Side-chain changes in a minibinder against bacterial inorganic pyrophosphatase

The target is a bacterial inorganic pyrophosphatase, the enzyme that splits pyrophosphate into phosphate. Its site spans several strands, their neighboring loops and the N-terminus, and mixes hydrophobic side chains with exposed backbone and charged groups.

Target sequence: MNPWHDLSPGEKAPEVVTALIEIPAGSKTKFELDKVSGLLKVDRVLYSSVHYPANYGFIPRTYCGDHDPLDILVLGQAQVYPLSIMRARPVGCMRMLDQGEMDDKVIAVHEDDPEMAHIHSIKDLAPHQLKEIRNFFEIYKGLENKKVEVEGFHDLPETLKIIKEAFDLYKQERTTLLKQSESGHD

Starting binder sequence: MSEEDRRDERELLALQAEIFANRERNRDAYAEYFATGESSPEQKAALAEDQRIQERIGAVVERLDRRHQ

This is the structural model for those sequences.
């Protein structure tokens, strides 16, 4: 199984999507999908003062200009682990400029978390929670000597458009992406 | 990287193979859950096994995190 290709993004996508969690909230260990094998690899351990501010992963069957699946942050109270599968409801996105290139991260809530039921847009999130997310990515990339600037947060309509575009690009490139995985199994 | 780290990474690979095998055997359970958030008794059993494997993954991750504080 390769969760990028083999998991359904959900019948209600893009309004409710499947999220495959790579890195649980509070984790210092960075996992990363190996696109060829479909396995999570330990990439590195973060510095002790730096922890992921939310459950971090990707939406299956998406593809972006940076050649990766579309990233997603999932807010909620459930204890999750690497490879956890969550039903996520997007509420906005964070756009970063990473050395001049756009990098979008969907911000969502855990659909099945009743404490998140009242959150429907980025405006419903606590402002300090958004600041924590922004600060994490700016600090984390700064420690790697990379120029990262969070351009801002965008509301649901723009987010749904970004998700739909990522599904469309994946559909266009699917045959090529599947061949790359098959070649890795020779 | 220590020998303990390599052992943990090998265990993580084995646990990932286990969870993928469970998900493949139970494709219908996962498809229904993602569509509705609801599960039959058979689907609940598959999701419970998934959770047991995930907890084992979590234990390895916690061990790895603790070693590198």
């Amino acid at each position: 199984m390769n969760p990028w290709h083999d998991l359904s993004p959900g019948e209600k996508a893009p309004e409710v999507v499947t999220a495959l969690i790579e890195i649980p909230a509070g984790s210092k260990t960075k996992f990363e999908l190996d696109k060829v094998s479909g396995l999570l690899k330990v990439d590195r351990v973060l510095y002790s003062s730096v922890h992921y501010p939310a459950n971090y992963g990707f939406i299956p069957r998406t593809y972006c200009g940076d050649h990766d699946p579309l990233d997603i942050l999932v807010l909620g109270q459930a204890q999750v682990y690497p490879l956890s599968i969550m039903r996520a409801r997007p509420v906005g996105c964070m756009r970063m400029l990473d050395q001049g290139e756009m990098d979008d991260k969907v911000i969502a809530v855990h659909e099945d978390d009743p404490e998140m039921a009242h959150i429907h847009s980025i405006k419903d999130l606590a402002p300090h929670q958004l600041k924590e997310i922004r600060n994490f990515f700016e600090i984390y990339k700064g420690l790697e000597n990379k120029k990262v600037e969070v351009e801002g947060f965008h509301d649901l309509p723009e987010t749904l458009k970004i998700i739909k575009e990522a599904f469309d690009l994946y559909k266009q490139e699917r045959t090529t992406l599947l061949k790359q995985s098959e070649s890795g199994h020779d | 990287m220590s020998e303990e780290d390599r052992r943990d990474e090998r265990e993580l690979l084995a646990l990932q193979a286990e969870i993928f095998a469970n998900r493949e055997r139970n494709r219908d359970a996962y498809a229904e859950y993602f569509a509705t958030g609801e599960s039959s008794p058979e689907q609940k059993a598959a999701l419970a096994e998934d959770q047991r494997i995930q907890e084992r993954i979590g234990a390895v991750v916690e061990r790895l995190d603790r070693r590198h504080q």

The binder meets this surface with two helices. All structures and outcomes here are computed, and no affinity has been measured. Each mutant is made from the running best, initially the starting binder, and compared with it.

It seems from the prediction that Q16->L is unfavorable to binding. In the binder's first helix, Q16 lies against target L39, L40 and L83 and hydrogen-bonds to the L40 backbone. Leucine cannot make that bond, a plausible cause, although the mutant cannot be placed reliably enough to read its contacts.

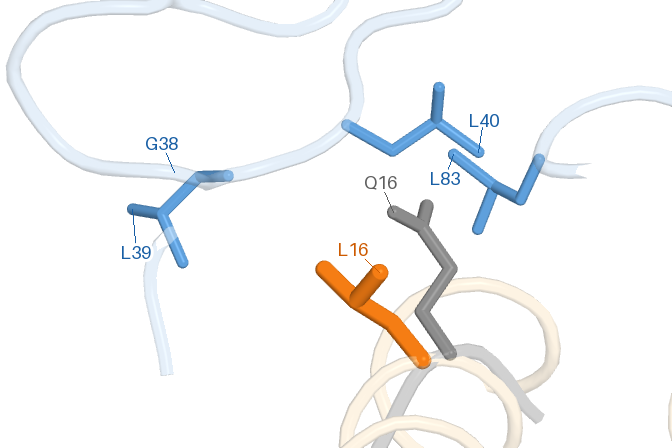
Q16->L near target L39, L40 and L83, with the old side chain gray, the new one orange and target residues blue. In every panel, a dashed line is a polar contact in that particular model; the description keeps to bonds found in a majority of the models.

The predicted verdict on the V61->W mutant is an equivalent binder. In the second helix, V61 touches target F31 and P82. Tryptophan keeps both, reaches target P24 and Y81, and hydrogen-bonds to S27. There is evidently room for a large ring, but the added contact brings no clear gain, and valine stays.

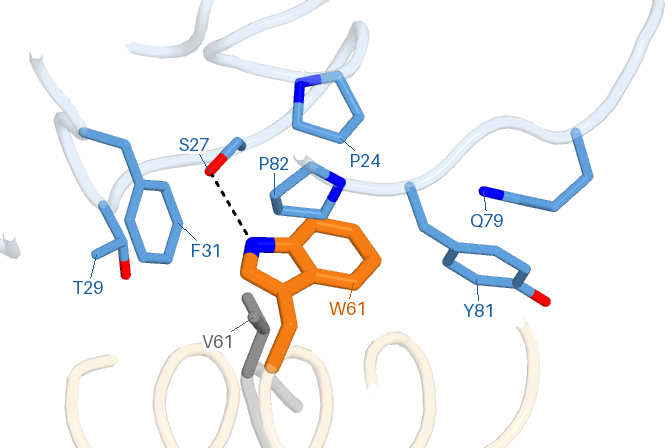
V61->W near target P24, S27, F31, Y81 and P82.

F20->L makes predicted binding stronger. The first-helix phenylalanine contacts target M1, P3, G38, L39 and L83. Leucine retains M1, P3 and L83, while binder L13 now meets target L39. A smaller hydrophobic side chain may let the helix settle more comfortably on this patch. The mutant becomes the running best.

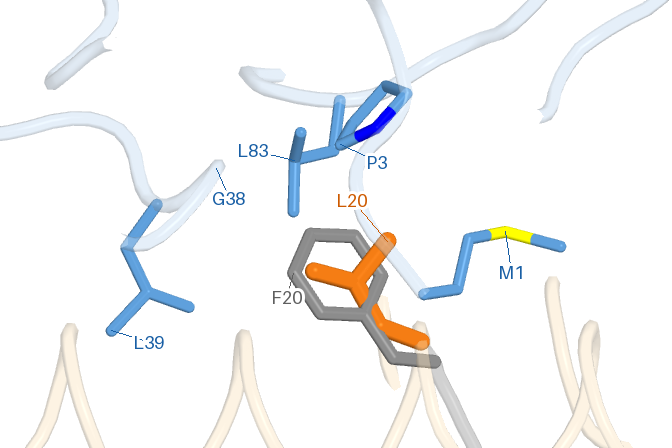
F20->L near target M1, P3, G38, L39 and L83.

The next change, E24->A, does not alter modelled binding. Binder E24 sits close to target D6, a like charge, whereas alanine only grazes target M1. Removing the apparent repulsion gains nothing, which suggests that it costs little or is offset by something glutamate provides. E24 is retained.

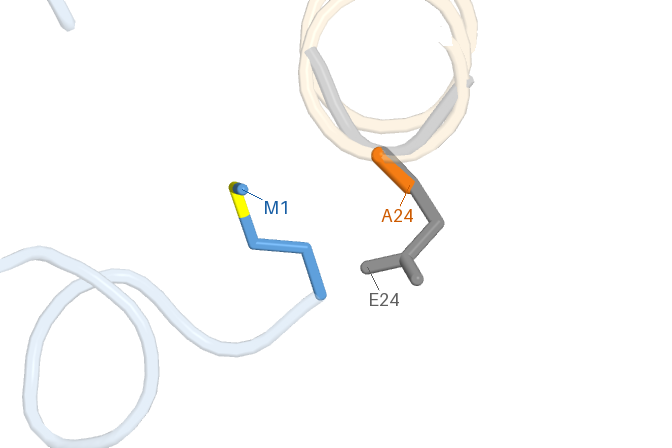
E24->A near target M1.

V61->K is expected to weaken the complex greatly. Valine rests on target F31 and P82, and the lysine mutant yields no dependable bound structure. Since tryptophan is tolerated here, the likelier problem is a charge forced against a hydrophobic surface rather than size.

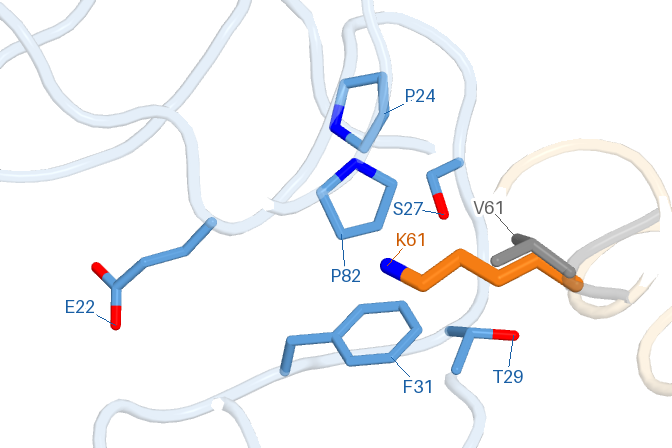
V61->K laid onto the earlier design's pose, near target T29, F31 and P82.

With A35->S in place, the binder is predicted to match the running best. Alanine, late in the first helix, only brushes target E11, while serine makes closer contact and hydrogen-bonds to it. Such a bond may merely replace one to water. The change is not kept.

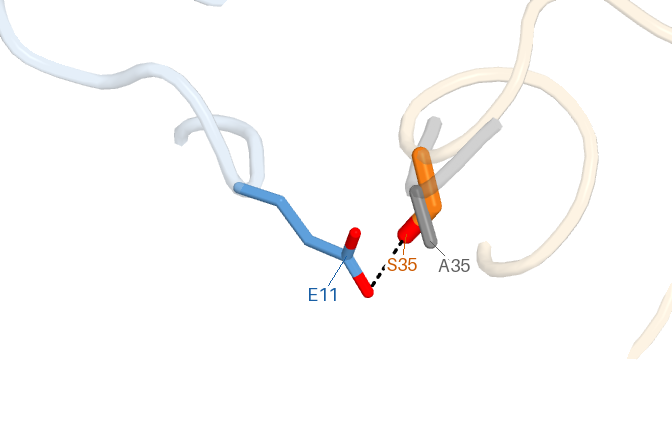
A35->S near target E11.

In the model, L12->Y appears unfavorable to binding. The first-helix leucine touches target F31. Tyrosine keeps that contact, extends to target L40, V42 and P82, and hydrogen-bonds to the L40 backbone. These richer contacts do not explain the decline, and leucine stays.

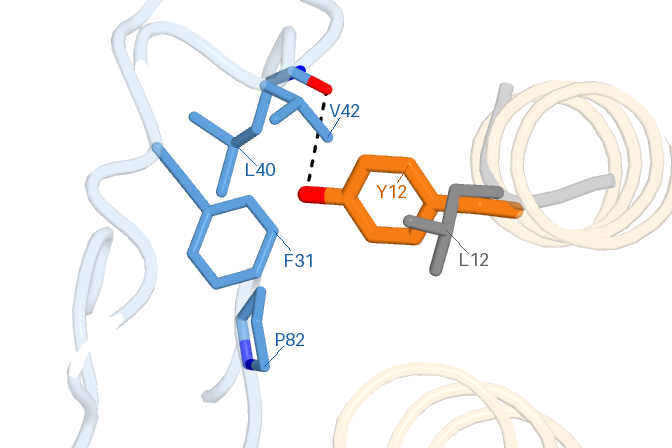
L12->Y near target F31, L40, V42 and P82.

For the F34->L mutant, the computed verdict is an improved binder. Late in the first helix, F34 lies on target I85. Leucine also reaches target T18, and its backbone hydrogen-bonds to target R87. Binder Y30 regains contact with target I85, and binder Y33 its bond to target D112. The smaller side chain may seat this end of the helix better. This mutant is the new running best.

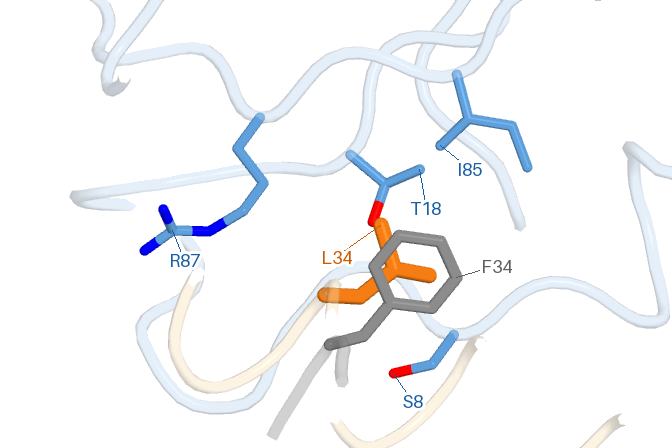
F34->L near target T18, I85 and R87.

R27->L strengthens predicted binding. The first-helix arginine makes only glancing contact with target D6, and leucine is similarly distant from D6 and M1. Some second-helix contacts disappear, including the bond from binder D65 to the target T29 backbone. The contacts therefore offer no clear reason for the gain. The change is carried forward.

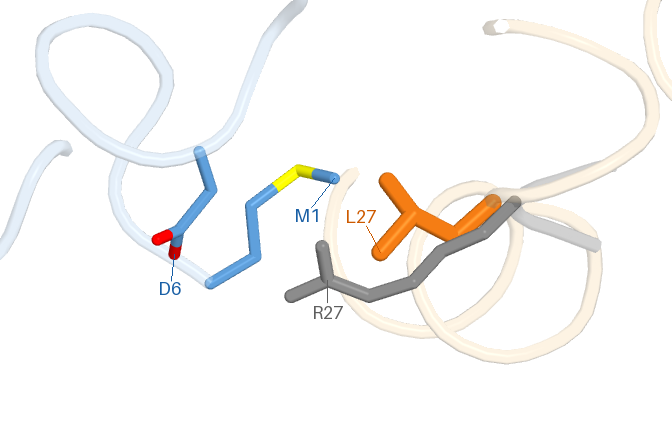
R27->L near target M1 and D6.

Turning to E24->I, the change severely hurts modelled binding. Both side chains touch target M1, and isoleucine removes the like charge near target D6. However, binder I19, L20 and Y30 lose contact with target L83, P3 and I85, respectively, despite some gains on the second helix. Alanine was tolerated in an earlier background, so the bulky, beta-branched shape may be to blame rather than the lost charge. E24 stays.

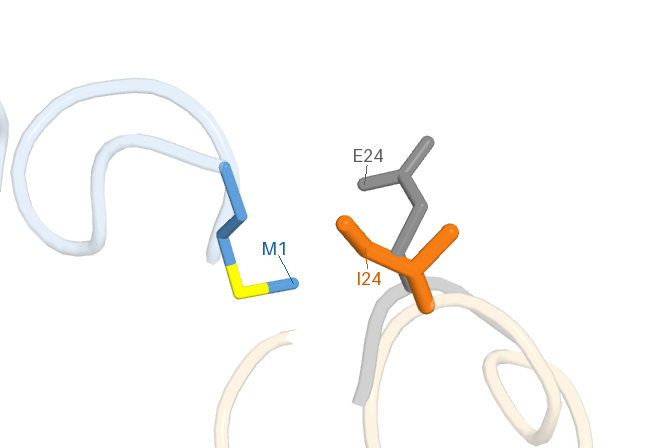
E24->I near target M1.

D65->V is expected to weaken the complex substantially. Near the end of the second helix, aspartate hydrogen-bonds to target T29, which valine scarcely reaches. Binder L12 and I19 also lose contact with target F31 and L83. The polar link probably helps hold the binder in position, and the change is discarded.

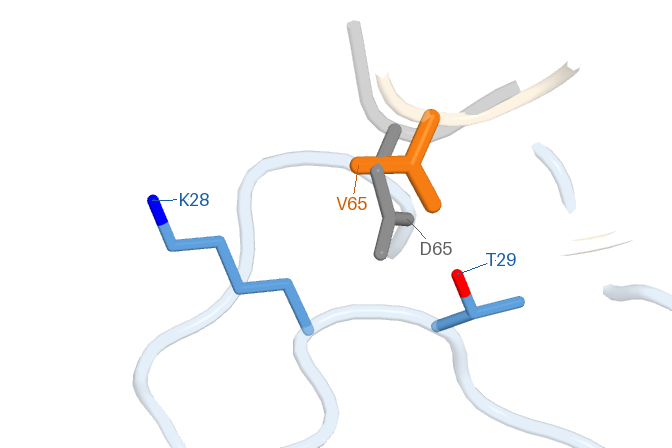
D65->V near target K28 and T29.

With L20->K in place, the binder is predicted to fall far below the running best. Leucine at this stage covers target M1, P3, L39 and L83. Lysine hydrogen-bonds to the backbone of target M1 and S37 and still touches L39, but gives up P3 and L83. The new bonds apparently cannot repay the loss of hydrophobic contact and the placement of a charge here. Leucine remains.

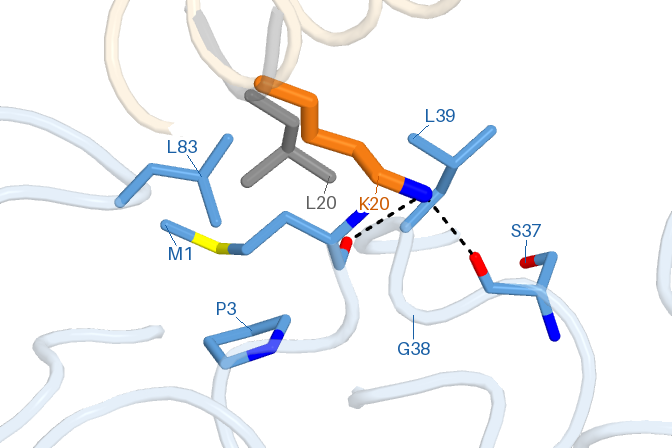
L20->K near target M1, P3, S37, L39 and L83.

Q16->G seems unfavorable to binding in the prediction. Glycine loses glutamine's bond to the target L40 backbone and hardly reaches L83. Binder L20, Q54 and I57 also part from target L83, Y81 and P82, although a few contacts form elsewhere. Glycine can destabilize a helix, but the decline with leucine as well points to the missing hydrogen bond. Q16 is kept.

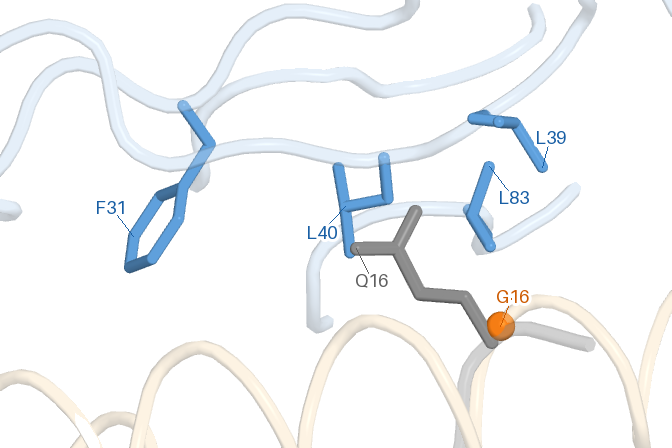
Q16->G near target L39, L40 and L83.

The computed verdict on the Q54->L mutant is an equivalent binder. In the second helix, glutamine touches target Y81, and leucine adds L83 and S84. Meanwhile, binder I19 and L20 lose target L83, and binder L13 loses L39. Gains and losses may cancel, and the running best is unchanged.

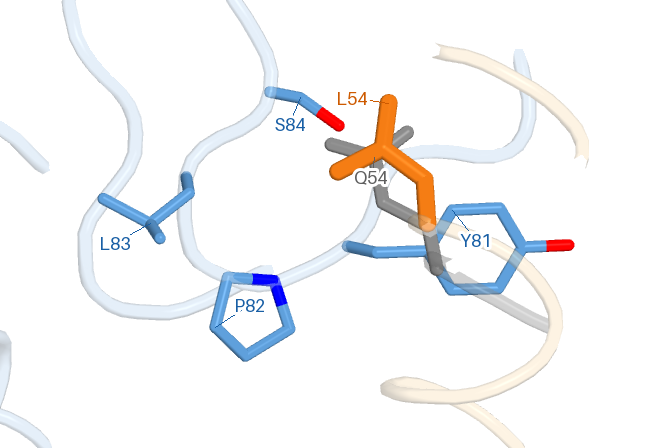
Q54->L near target Y81, L83 and S84.

D65->E makes predicted binding stronger. Where aspartate hydrogen-bonds to target T29, glutamate keeps that link, bonds to the backbone of target K28 and T29, and lies against both residues. Its extra methylene probably lets the carboxylate reach these groups more easily. The change is kept.

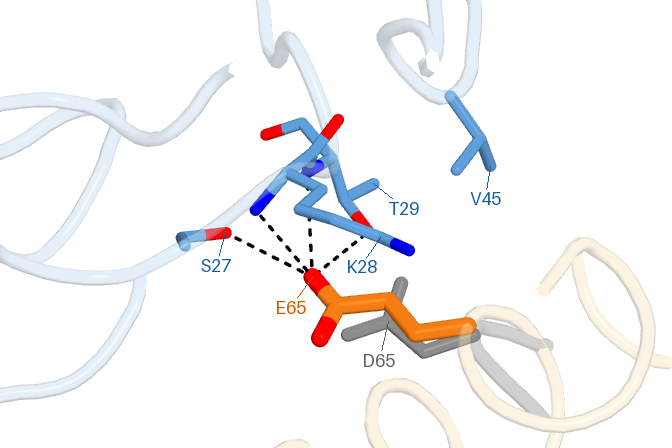
D65->E near target K28 and T29.

This mutant is the best design overall, combining F20->L, R27->L, F34->L and D65->E. Its modelled interface is confident, and it is predicted to bind far better than the starting binder.

Final binder sequence: MSEEDRRDERELLALQAEILANRERNLDAYAEYLATGESSPEQKAALAEDQRIQERIGAVVERLERRHQ

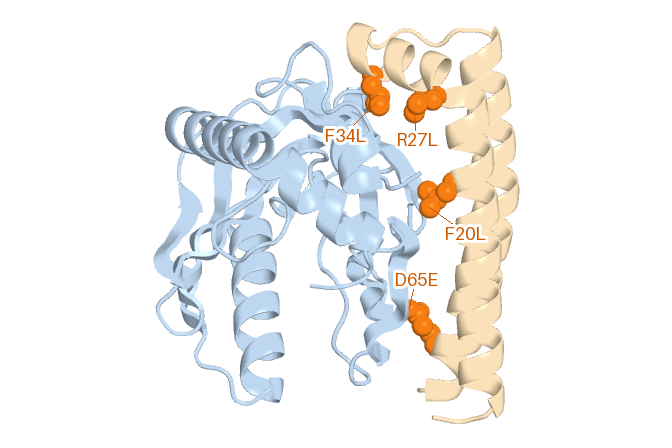
The final complex, with the target pale blue, the binder pale orange and side chains that differ from the start as orange spheres.

The predictions favor a binder with moderately sized hydrophobic side chains between well-placed polar anchors. Leucine is preferred to phenylalanine at binder position 20, against target M1, P3, L39 and L83, and at position 34, near target T18 and I85. It is also preferred to tyrosine at position 12, against target F31, and to arginine at 27, although the contacts explain neither preference. Position 61 accepts a small or large hydrophobic residue over target F31. The favored anchors are glutamine at 16, bonded to the target L40 backbone, and glutamate at 65, bonded to target K28 and T29. Binder R23 and Y33 also bond to the target L83 backbone and D112, but are not varied.

The predictions argue against lysine at binder positions 20 and 61, isoleucine at 24, and replacements at 16 or 65 whose side chains cannot hydrogen-bond. Extra contact alone, as with W61, S35 or L54 in the binder, brings no expected gain.